Substitutions in a nanobody designed against a DUF7508 domain

The target is a DUF7508 domain-containing protein from a Candidatus Bathyarchaeota archaeon, and the sequence used may represent just one domain of it. The binding site combines two loop segments, a stretch of strand and nearby helical residues. All structures and effects on binding described here are plausible estimates from a prediction model, and none has been measured.

Target sequence: MVLVIKTLKTYTKEIVGKETNNFGCYELLATTVNVHYIGEGKVRDQLLSHFNGGNAPCPGTKFYRVEYTGSKEKAVQKQNALLKAYEKKYGRLPKYNQKKHA

Starting nanobody (VHH): QVQLQESGGGLVQAGGSLRLSCAASERLSSLIAMGWFRQAPGREREFLAQIFFNDGSTYYAESVKDRTTISRDNAKNTVYLEMNNLNADDTGIYFCAALKEGVTPDGEVHIYWGQGTQVTVSS

Predicted complex (target, then binder):
Amino acid sequence: MVLVIKTLKTYTKEIVGKETNNFGCYELLATTVNVHYIGEGKVRDQLLSHFNGGNAPCPGTKFYRVEYTGSKEKAVQKQNALLKAYEKKYGRLPKYNQKKHA
Amino acid sequence: QVQLQESGGGLVQAGGSLRLSCAASERLSSLIAMGWFRQAPGREREFLAQIFFNDGSTYYAESVKDRTTISRDNAKNTVYLEMNNLNADDTGIYFCAALKEGVTPDGEVHIYWGQGTQVTVSS
């Protein structure tokens, strides 16, 4: 029961480009507290996909934070734990973790 | 390093308004954003509003969105919180926060807090 993070980082292509592309779990935030997406995967690739023009845009993201996990399995476990904790606290998934109907 | 000084708290009648100020020790343009939080006794600190200085965009907590305004005065390095139609649930300590990038070019964001100002809503 595990929270991602020590430190917010500014969500820009320059800063994201400095991340390693190792497995981890991350949060995208609109404010210092408003988490609107919880993800996992190869962190740099995943974070880049969420900019406008990427494969999975999350408009309005201002900050992010990351925990590197050492394996995809641990990244998935941490993402699931964070999603469960979020849903327990707020009664819904984060804005961009909600399914869309095609 | 960023010093913040809140003012404008005190006793307010139910149905009234609060107007808080937070003066920063440096220019607002050197900061990413400033915002307001509050904490009632026995509760977690609650986000209220935030303003970003690069584009002026604002964000509000849904619970207070319809009666709350955050604004700025760049010449005074000051951010304001106005909240109307107060009730007893608005009683608490109101904190100003400022966000600034650290000196290291790794994108870390540092949060600086004021000491807080008490707002008490009486019936």

Residues are numbered sequentially along each chain, without an antibody numbering scheme, and all substitutions are in the binder. Its CDR3 loop runs along target residues 7 to 10 and reaches target Lys18 and Phe63. CDR2 faces target residues 30 to 32, Lys62 and Phe63, while CDR1 and the framework add further contacts. Each trial modifies the current lead, initially the starting nanobody, and is compared with it.

The first trial puts phenylalanine in place of Glu108 and isoleucine in place of Val109, both in CDR3. Glu108 rests against target Thr7, while Val109 forms a backbone hydrogen bond with target Leu8 and packs against Leu8, Lys9 and Phe63. Once both are in the sequence, predicted affinity is lower. Phe108 spreads across target Lys6, Thr7 and Lys9, and Ile109 keeps the backbone bond. However, a framework salt bridge to target Lys89 and a CDR2 hydrogen bond to target Thr32 disappear, perhaps outweighing the added packing.

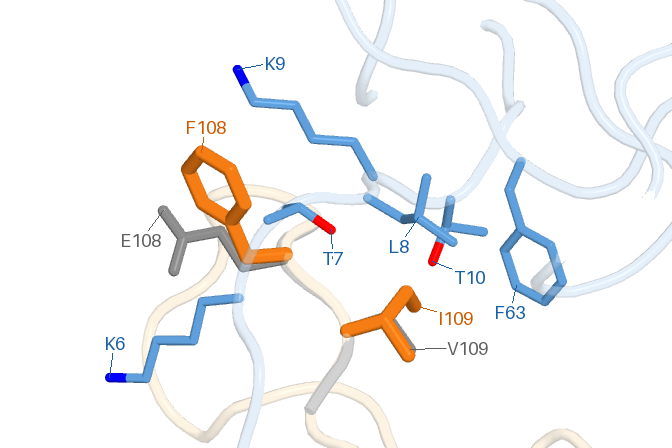
Phe108 and Ile109 near target Lys6 to Thr10 and Phe63, with old side chains in gray, new ones in orange and target residues in blue. Throughout, dashed lines are the polar contacts of just the one model drawn; only those that persist from model to model count as bonds in the text.

The next trial places isoleucine at Gly107, whose backbone hydrogen-bonds to that of target Thr10, and threonine at Val109, beside target Leu8 and Phe63. Per the model, the pair probably impairs recognition severely. No reliable pose emerges. A branched residue may distort the turn, or a hydroxyl may suit the nonpolar contact poorly.

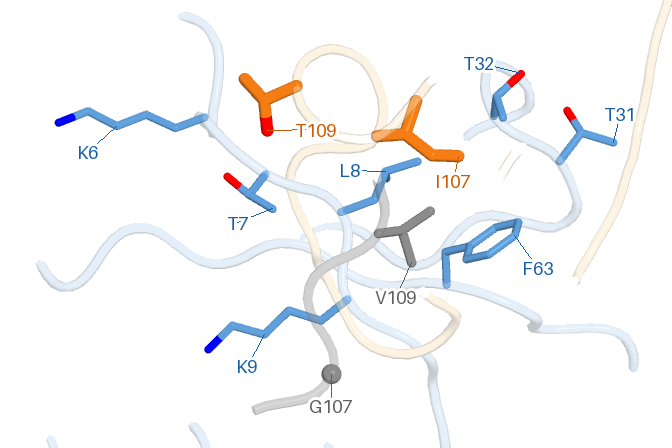
Ile107 and Thr109, overlaid on the earlier pose, near target Lys6 to Lys9, Thr32 and Phe63.

Isoleucine is then tried in place of CDR3 Leu99, which packs against target Thr32 and Phe63. Under this substitution, predicted binding is better, and the variant becomes the current lead. Ile99 touches the same two residues, so the contacts do not explain the gain, although branching nearer the backbone may steady the base of the loop.

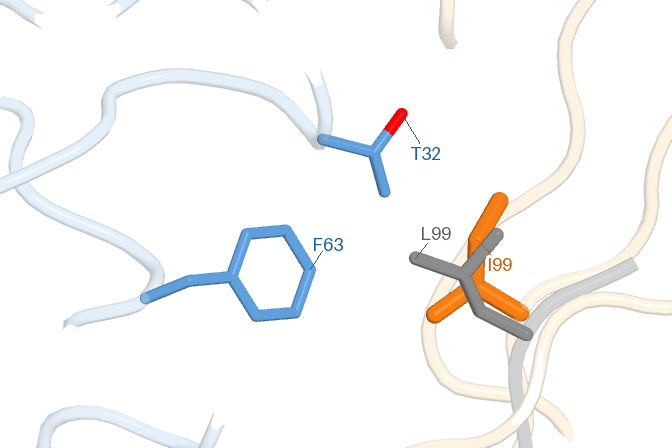
Isoleucine in place of Leu99, with target Thr32 and Phe63.

Glutamate next replaces CDR2 Tyr59, which lies on target Ala30 and Thr31, and valine replaces CDR3 Ile111, which lies on target Thr32. Together they lower the modelled affinity. Glu59 retains only Thr31 and Val111 scarcely reaches Thr32, suggesting that the smaller side chains cover this loop less well.

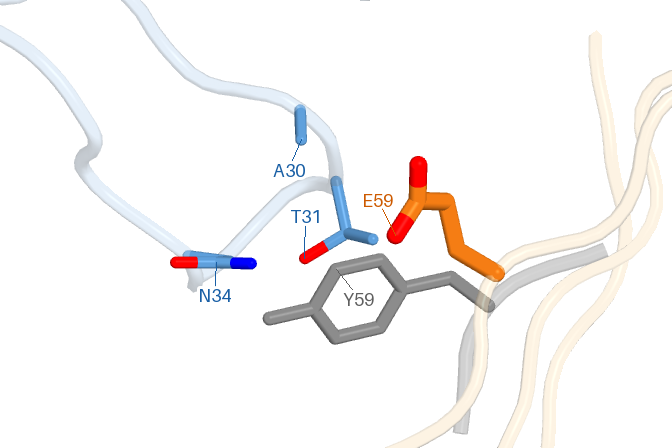
Glutamate in place of Tyr59, with target Ala30, Thr31 and Asn34.

Another trial combines serine in place of CDR2 Phe52, which packs against target Lys62 and Phe63, with isoleucine in place of Val109, against target Leu8 and Phe63. This binder is expected to bind far less avidly than the current lead. The model cannot place it with confidence. Since Ile109 allowed a pose earlier, loss of the aromatic ring is the likelier cause, though it is not isolated.

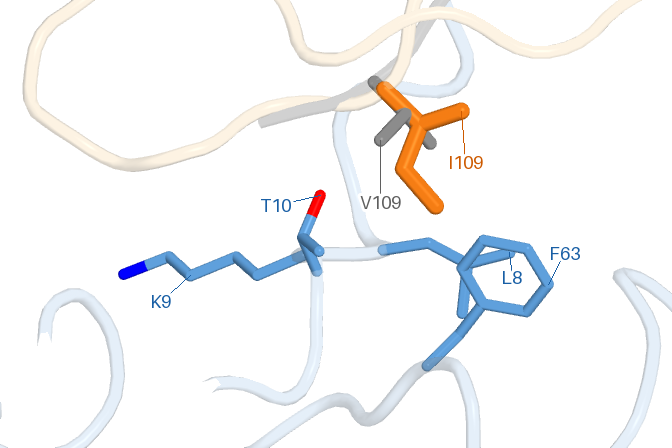
Isoleucine in place of Val109, with target Leu8, Lys9, Thr10 and Phe63.

Tyrosine is next tried in place of CDR2 Asp55, which forms a salt bridge with target Lys62. With it in the sequence, computed affinity falls. Tyr55 finds no stable partner, and binder Gln50 loses its hydrogen bond to the target Thr32 backbone. The negative charge beside the lysine probably matters.

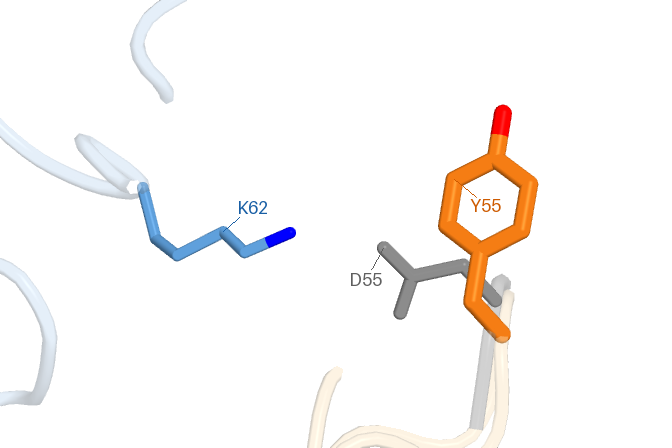
Tyrosine in place of Asp55, with target Lys62.

Threonine then replaces CDR2 Ser57, which hydrogen-bonds to the same target lysine. Per the model, recognition probably remains intact, and the lead is retained. Thr57 only grazes Lys62, so this hydrogen bond appears less important than the salt bridge.

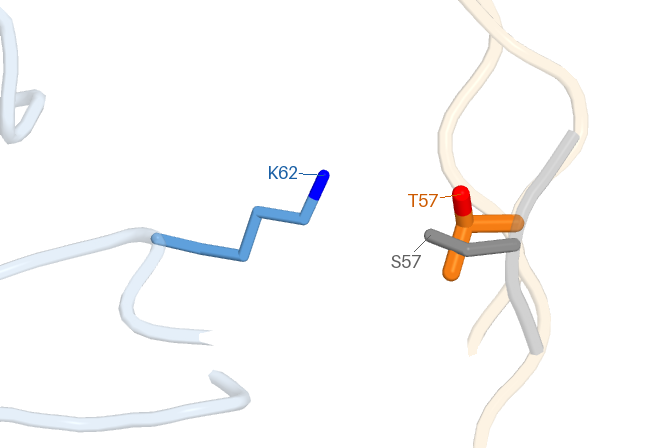
Threonine in place of Ser57, with target Lys62.

The following trial puts aspartate in place of Ile99, against target Thr32 and Phe63. Predicted binding is much worse. No dependable pose is found, plausibly because a carboxylate would shed water beside an aromatic ring without gaining a compensating charge.

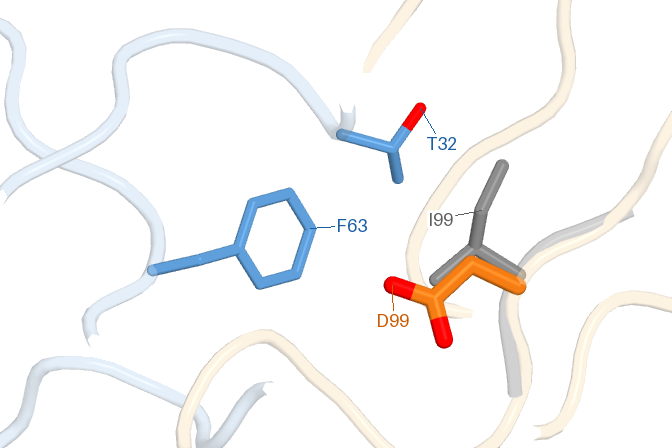
Asp99, overlaid on the earlier pose, with target Thr32 and Phe63.

Serine is tried in place of Gly107, the backbone partner of target Thr10. It leaves modelled affinity about the same and is not carried forward. Ser107 packs against target Ile15, perhaps offsetting the loss of the Thr10 bond and of the backbone hydrogen bond between binder Pro105 and target Lys18.

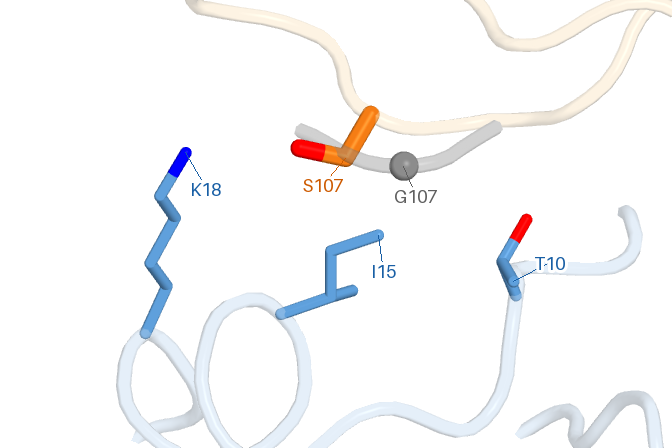
Serine in place of Gly107, with target Thr10, Ile15 and Lys18.

Glutamine then replaces CDR3 Asp106, which brushes target Lys9 and Ile15, while arginine replaces Val109, against target Leu8 and Phe63. The variant is expected to bind much less avidly than the current lead. It has no credible pose. Arginine seems ill suited to that nonpolar recess, although removing an acid near a lysine may also contribute.

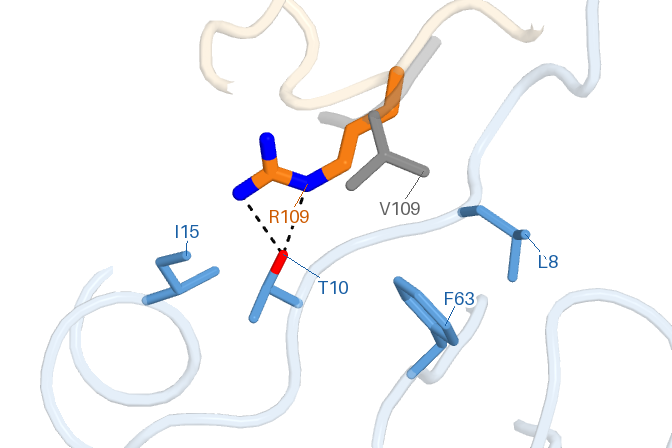
Arginine in place of Val109, with target Leu8, Thr10, Ile15 and Phe63.

Isoleucine is next placed at CDR3 Pro105, whose backbone hydrogen-bonds to target Lys18. Once it is in the sequence, predicted affinity is essentially unchanged, and the lead stands. Ile105 makes no lasting contact, which suggests that the Lys18 bond is dispensable.

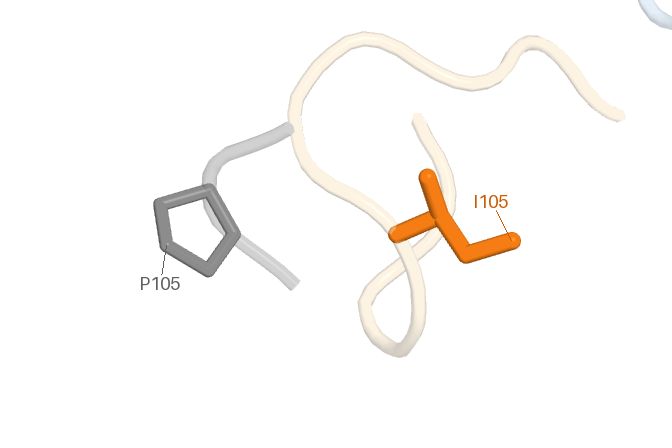
Isoleucine in place of Pro105, with the old binder overlaid on the new pose and no target residue close enough to draw.

Serine in place of CDR2 Asn54 is then paired with leucine in place of CDR3 Glu101. Asn54 lightly touches target Lys62, and Glu101 is at the fringe of target Thr10 and Ile15. Per the model, the pair probably enhances recognition, and both join Ile99 in the current lead. Leu101 packs against Thr10, whereas Ser54 has no steady partner, and a few contacts lapse, including that of binder Phe52 with target Phe63. Leucine may suit this largely nonpolar patch better than glutamate, but neither substitution is tested alone.

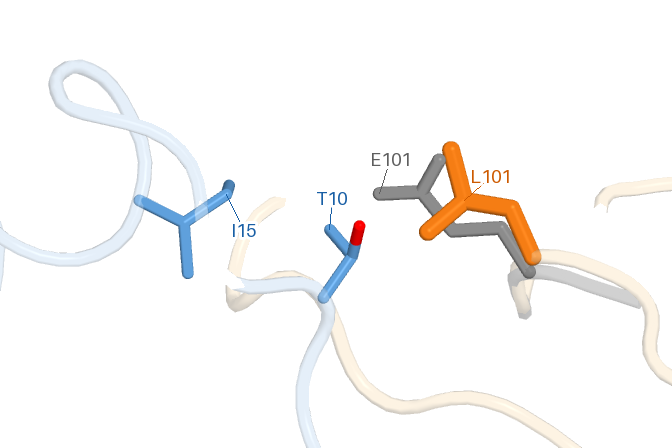
Leucine in place of Glu101, with target Thr10 and Ile15.

Lysine is now tried in place of Ile99, still against target Thr32 and Phe63. Under this substitution, computed binding is far worse. As with aspartate, no pose is trustworthy, so the site appears to disfavor charge of either sign.

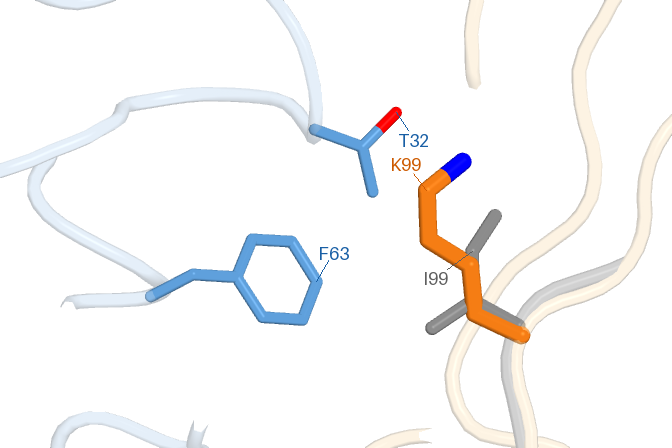
Lysine in place of Ile99, with target Thr32 and Phe63.

Alanine then replaces Gly107, bonded to target Thr10, and valine replaces Ile111, on target Thr32. The combination lowers predicted affinity. Ala107 meets target Ile15 and Val111 hardly touches Thr32. Despite some new packing elsewhere, both backbone bonds to target Thr10 and Lys18 are lost, along with the Leu101 contact, suggesting a displaced loop tip.

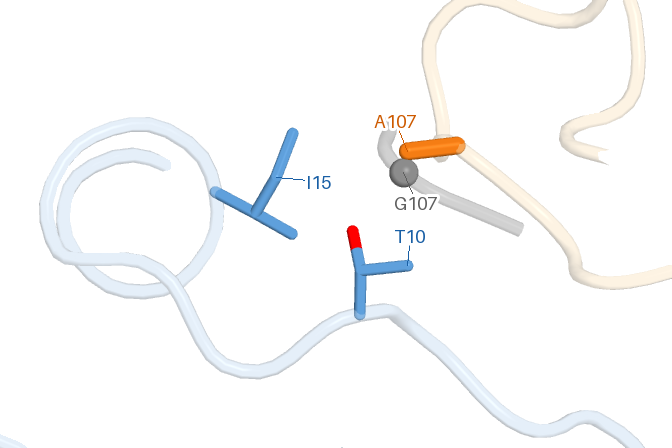
Alanine in place of Gly107, with target Thr10 and Ile15.

The next trial tests alanine alone in place of Gly107, opposite target Thr10. This binder is expected to bind far less avidly than the current lead. The same losses recur at the loop tip, so alanine suffices to cause them. The contacts explain neither why adding Val111 softens the penalty nor why serine was tolerated in the earlier lead.

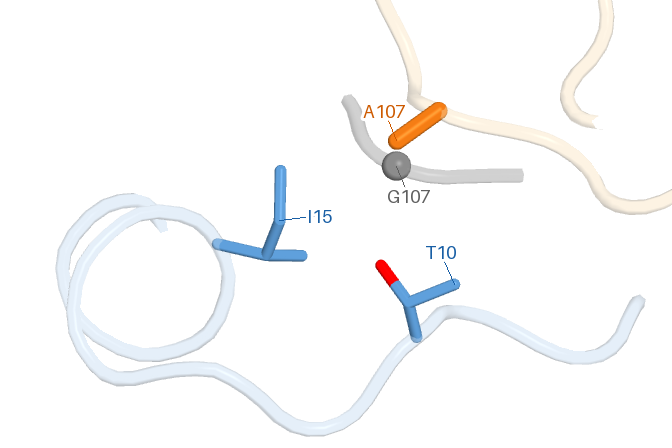
The single substitution of alanine for Gly107, with target Thr10 and Ile15.

Arginine in place of CDR2 Thr58 is combined with alanine in place of CDR3 Val103, two positions without consistent target contacts. With both present, predicted affinity is much the same, and neither is kept. The new residues also stay clear of the target, which probably explains the tolerance. Leu101 loses its contact with target Thr10 while other packing returns.

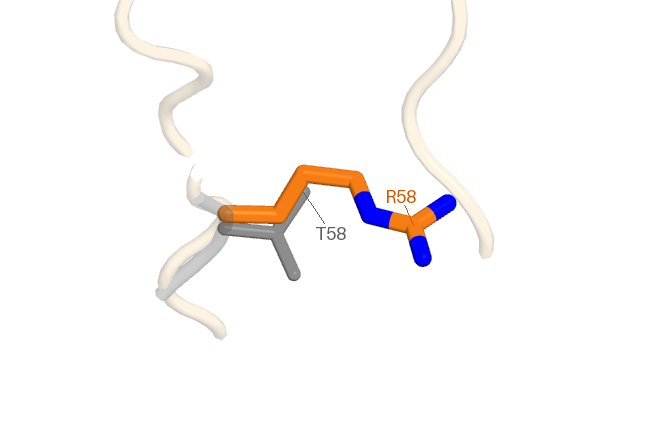
Arginine in place of Thr58, with no target residue close enough to draw.

Leucine then replaces both Ile99, against target Thr32 and Phe63, and Ile111, against Thr32. Per the model, recognition is probably greatly impaired. Leu99 keeps both partners, but Leu111 makes only marginal contact and binder Ser57 loses its bond to target Lys62. The reversion at 99 plausibly contributes, given the earlier comparison, and the shape of residue 111 may matter too.

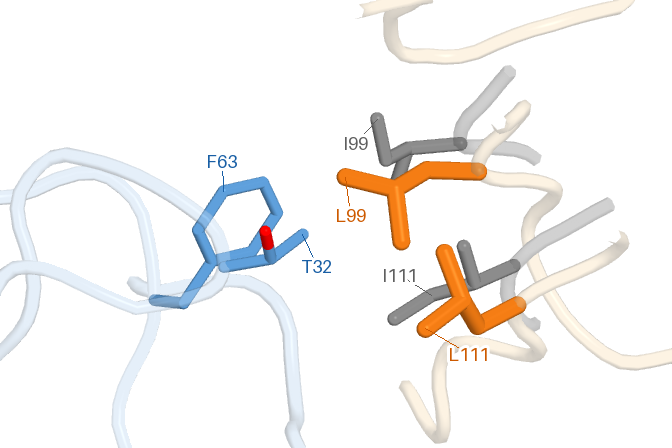
Leucine in place of Ile99 and Ile111, with target Thr32 and Phe63.

Glycine is tried in place of Phe52, which rests on target Lys62, together with arginine in place of Gly107, bonded to target Thr10. Modelled binding is much worse. No convincing pose results, and either the missing ring or the bulky cation in the turn could be responsible.

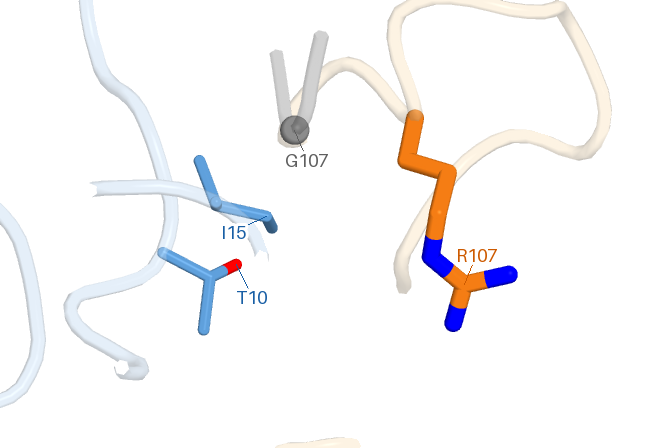
Arginine in place of Gly107, with target Thr10 and Ile15.

Tyrosine in place of Pro105 and aspartate in place of Gly107 alter the backbone partners of target Lys18 and Thr10, respectively. The pair sharply lowers predicted affinity. Tyr105 has no steady contact, Asp107 lies against target Ile15, and both hydrogen bonds vanish, as do the contacts of binder Ser57 and Leu101. A carboxylate beside isoleucine seems unfavorable, although its effect is not isolated.

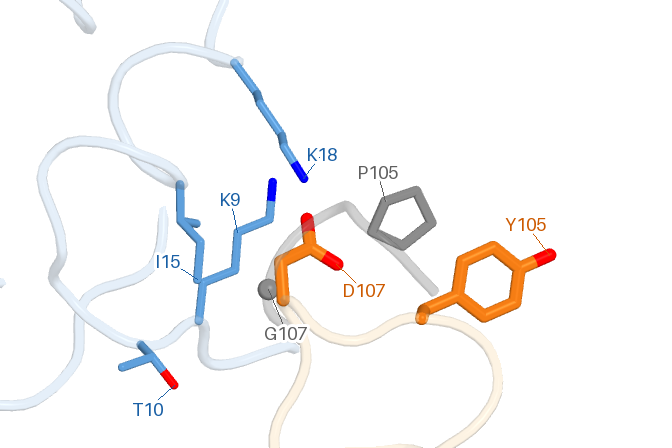
Tyr105 and Asp107, with target Lys9, Thr10, Ile15 and Lys18.

The best design overall carries Ser54, Ile99 and Leu101. It is predicted to bind far better than the starting nanobody, with moderate confidence in the interface.

Final sequence: QVQLQESGGGLVQAGGSLRLSCAASERLSSLIAMGWFRQAPGREREFLAQIFFSDGSTYYAESVKDRTTISRDNAKNTVYLEMNNLNADDTGIYFCAAIKLGVTPDGEVHIYWGQGTQVTVSS

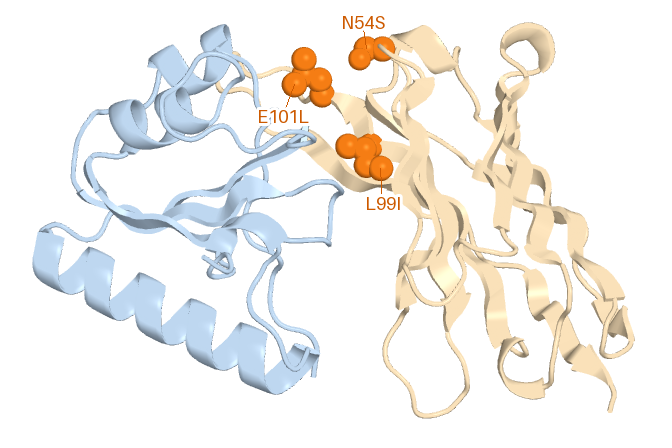
The final complex, with the target in pale blue, the binder in pale orange and side chains that differ from the start as orange spheres.

The predictions favor nonpolar packing around target Thr32 and Phe63, with isoleucine at binder position 99 and no charge there. They favor an acid at 55 for target Lys62, and glycine at 107, which preserves backbone pairing with target Thr10, although serine is tolerated in one background. Evidence from paired substitutions, which is less certain, supports aromatic rings at 52 and 59, valine at 109 against target Leu8 and Phe63, isoleucine at 111, and leucine at 101 together with serine at 54. Binder positions 57, 58, 103 and 105 appear more permissive. The changes to avoid are charged residues in the nonpolar contacts, removal of the ring or the acid beside target Lys62, and alanine or bulky side chains at 107.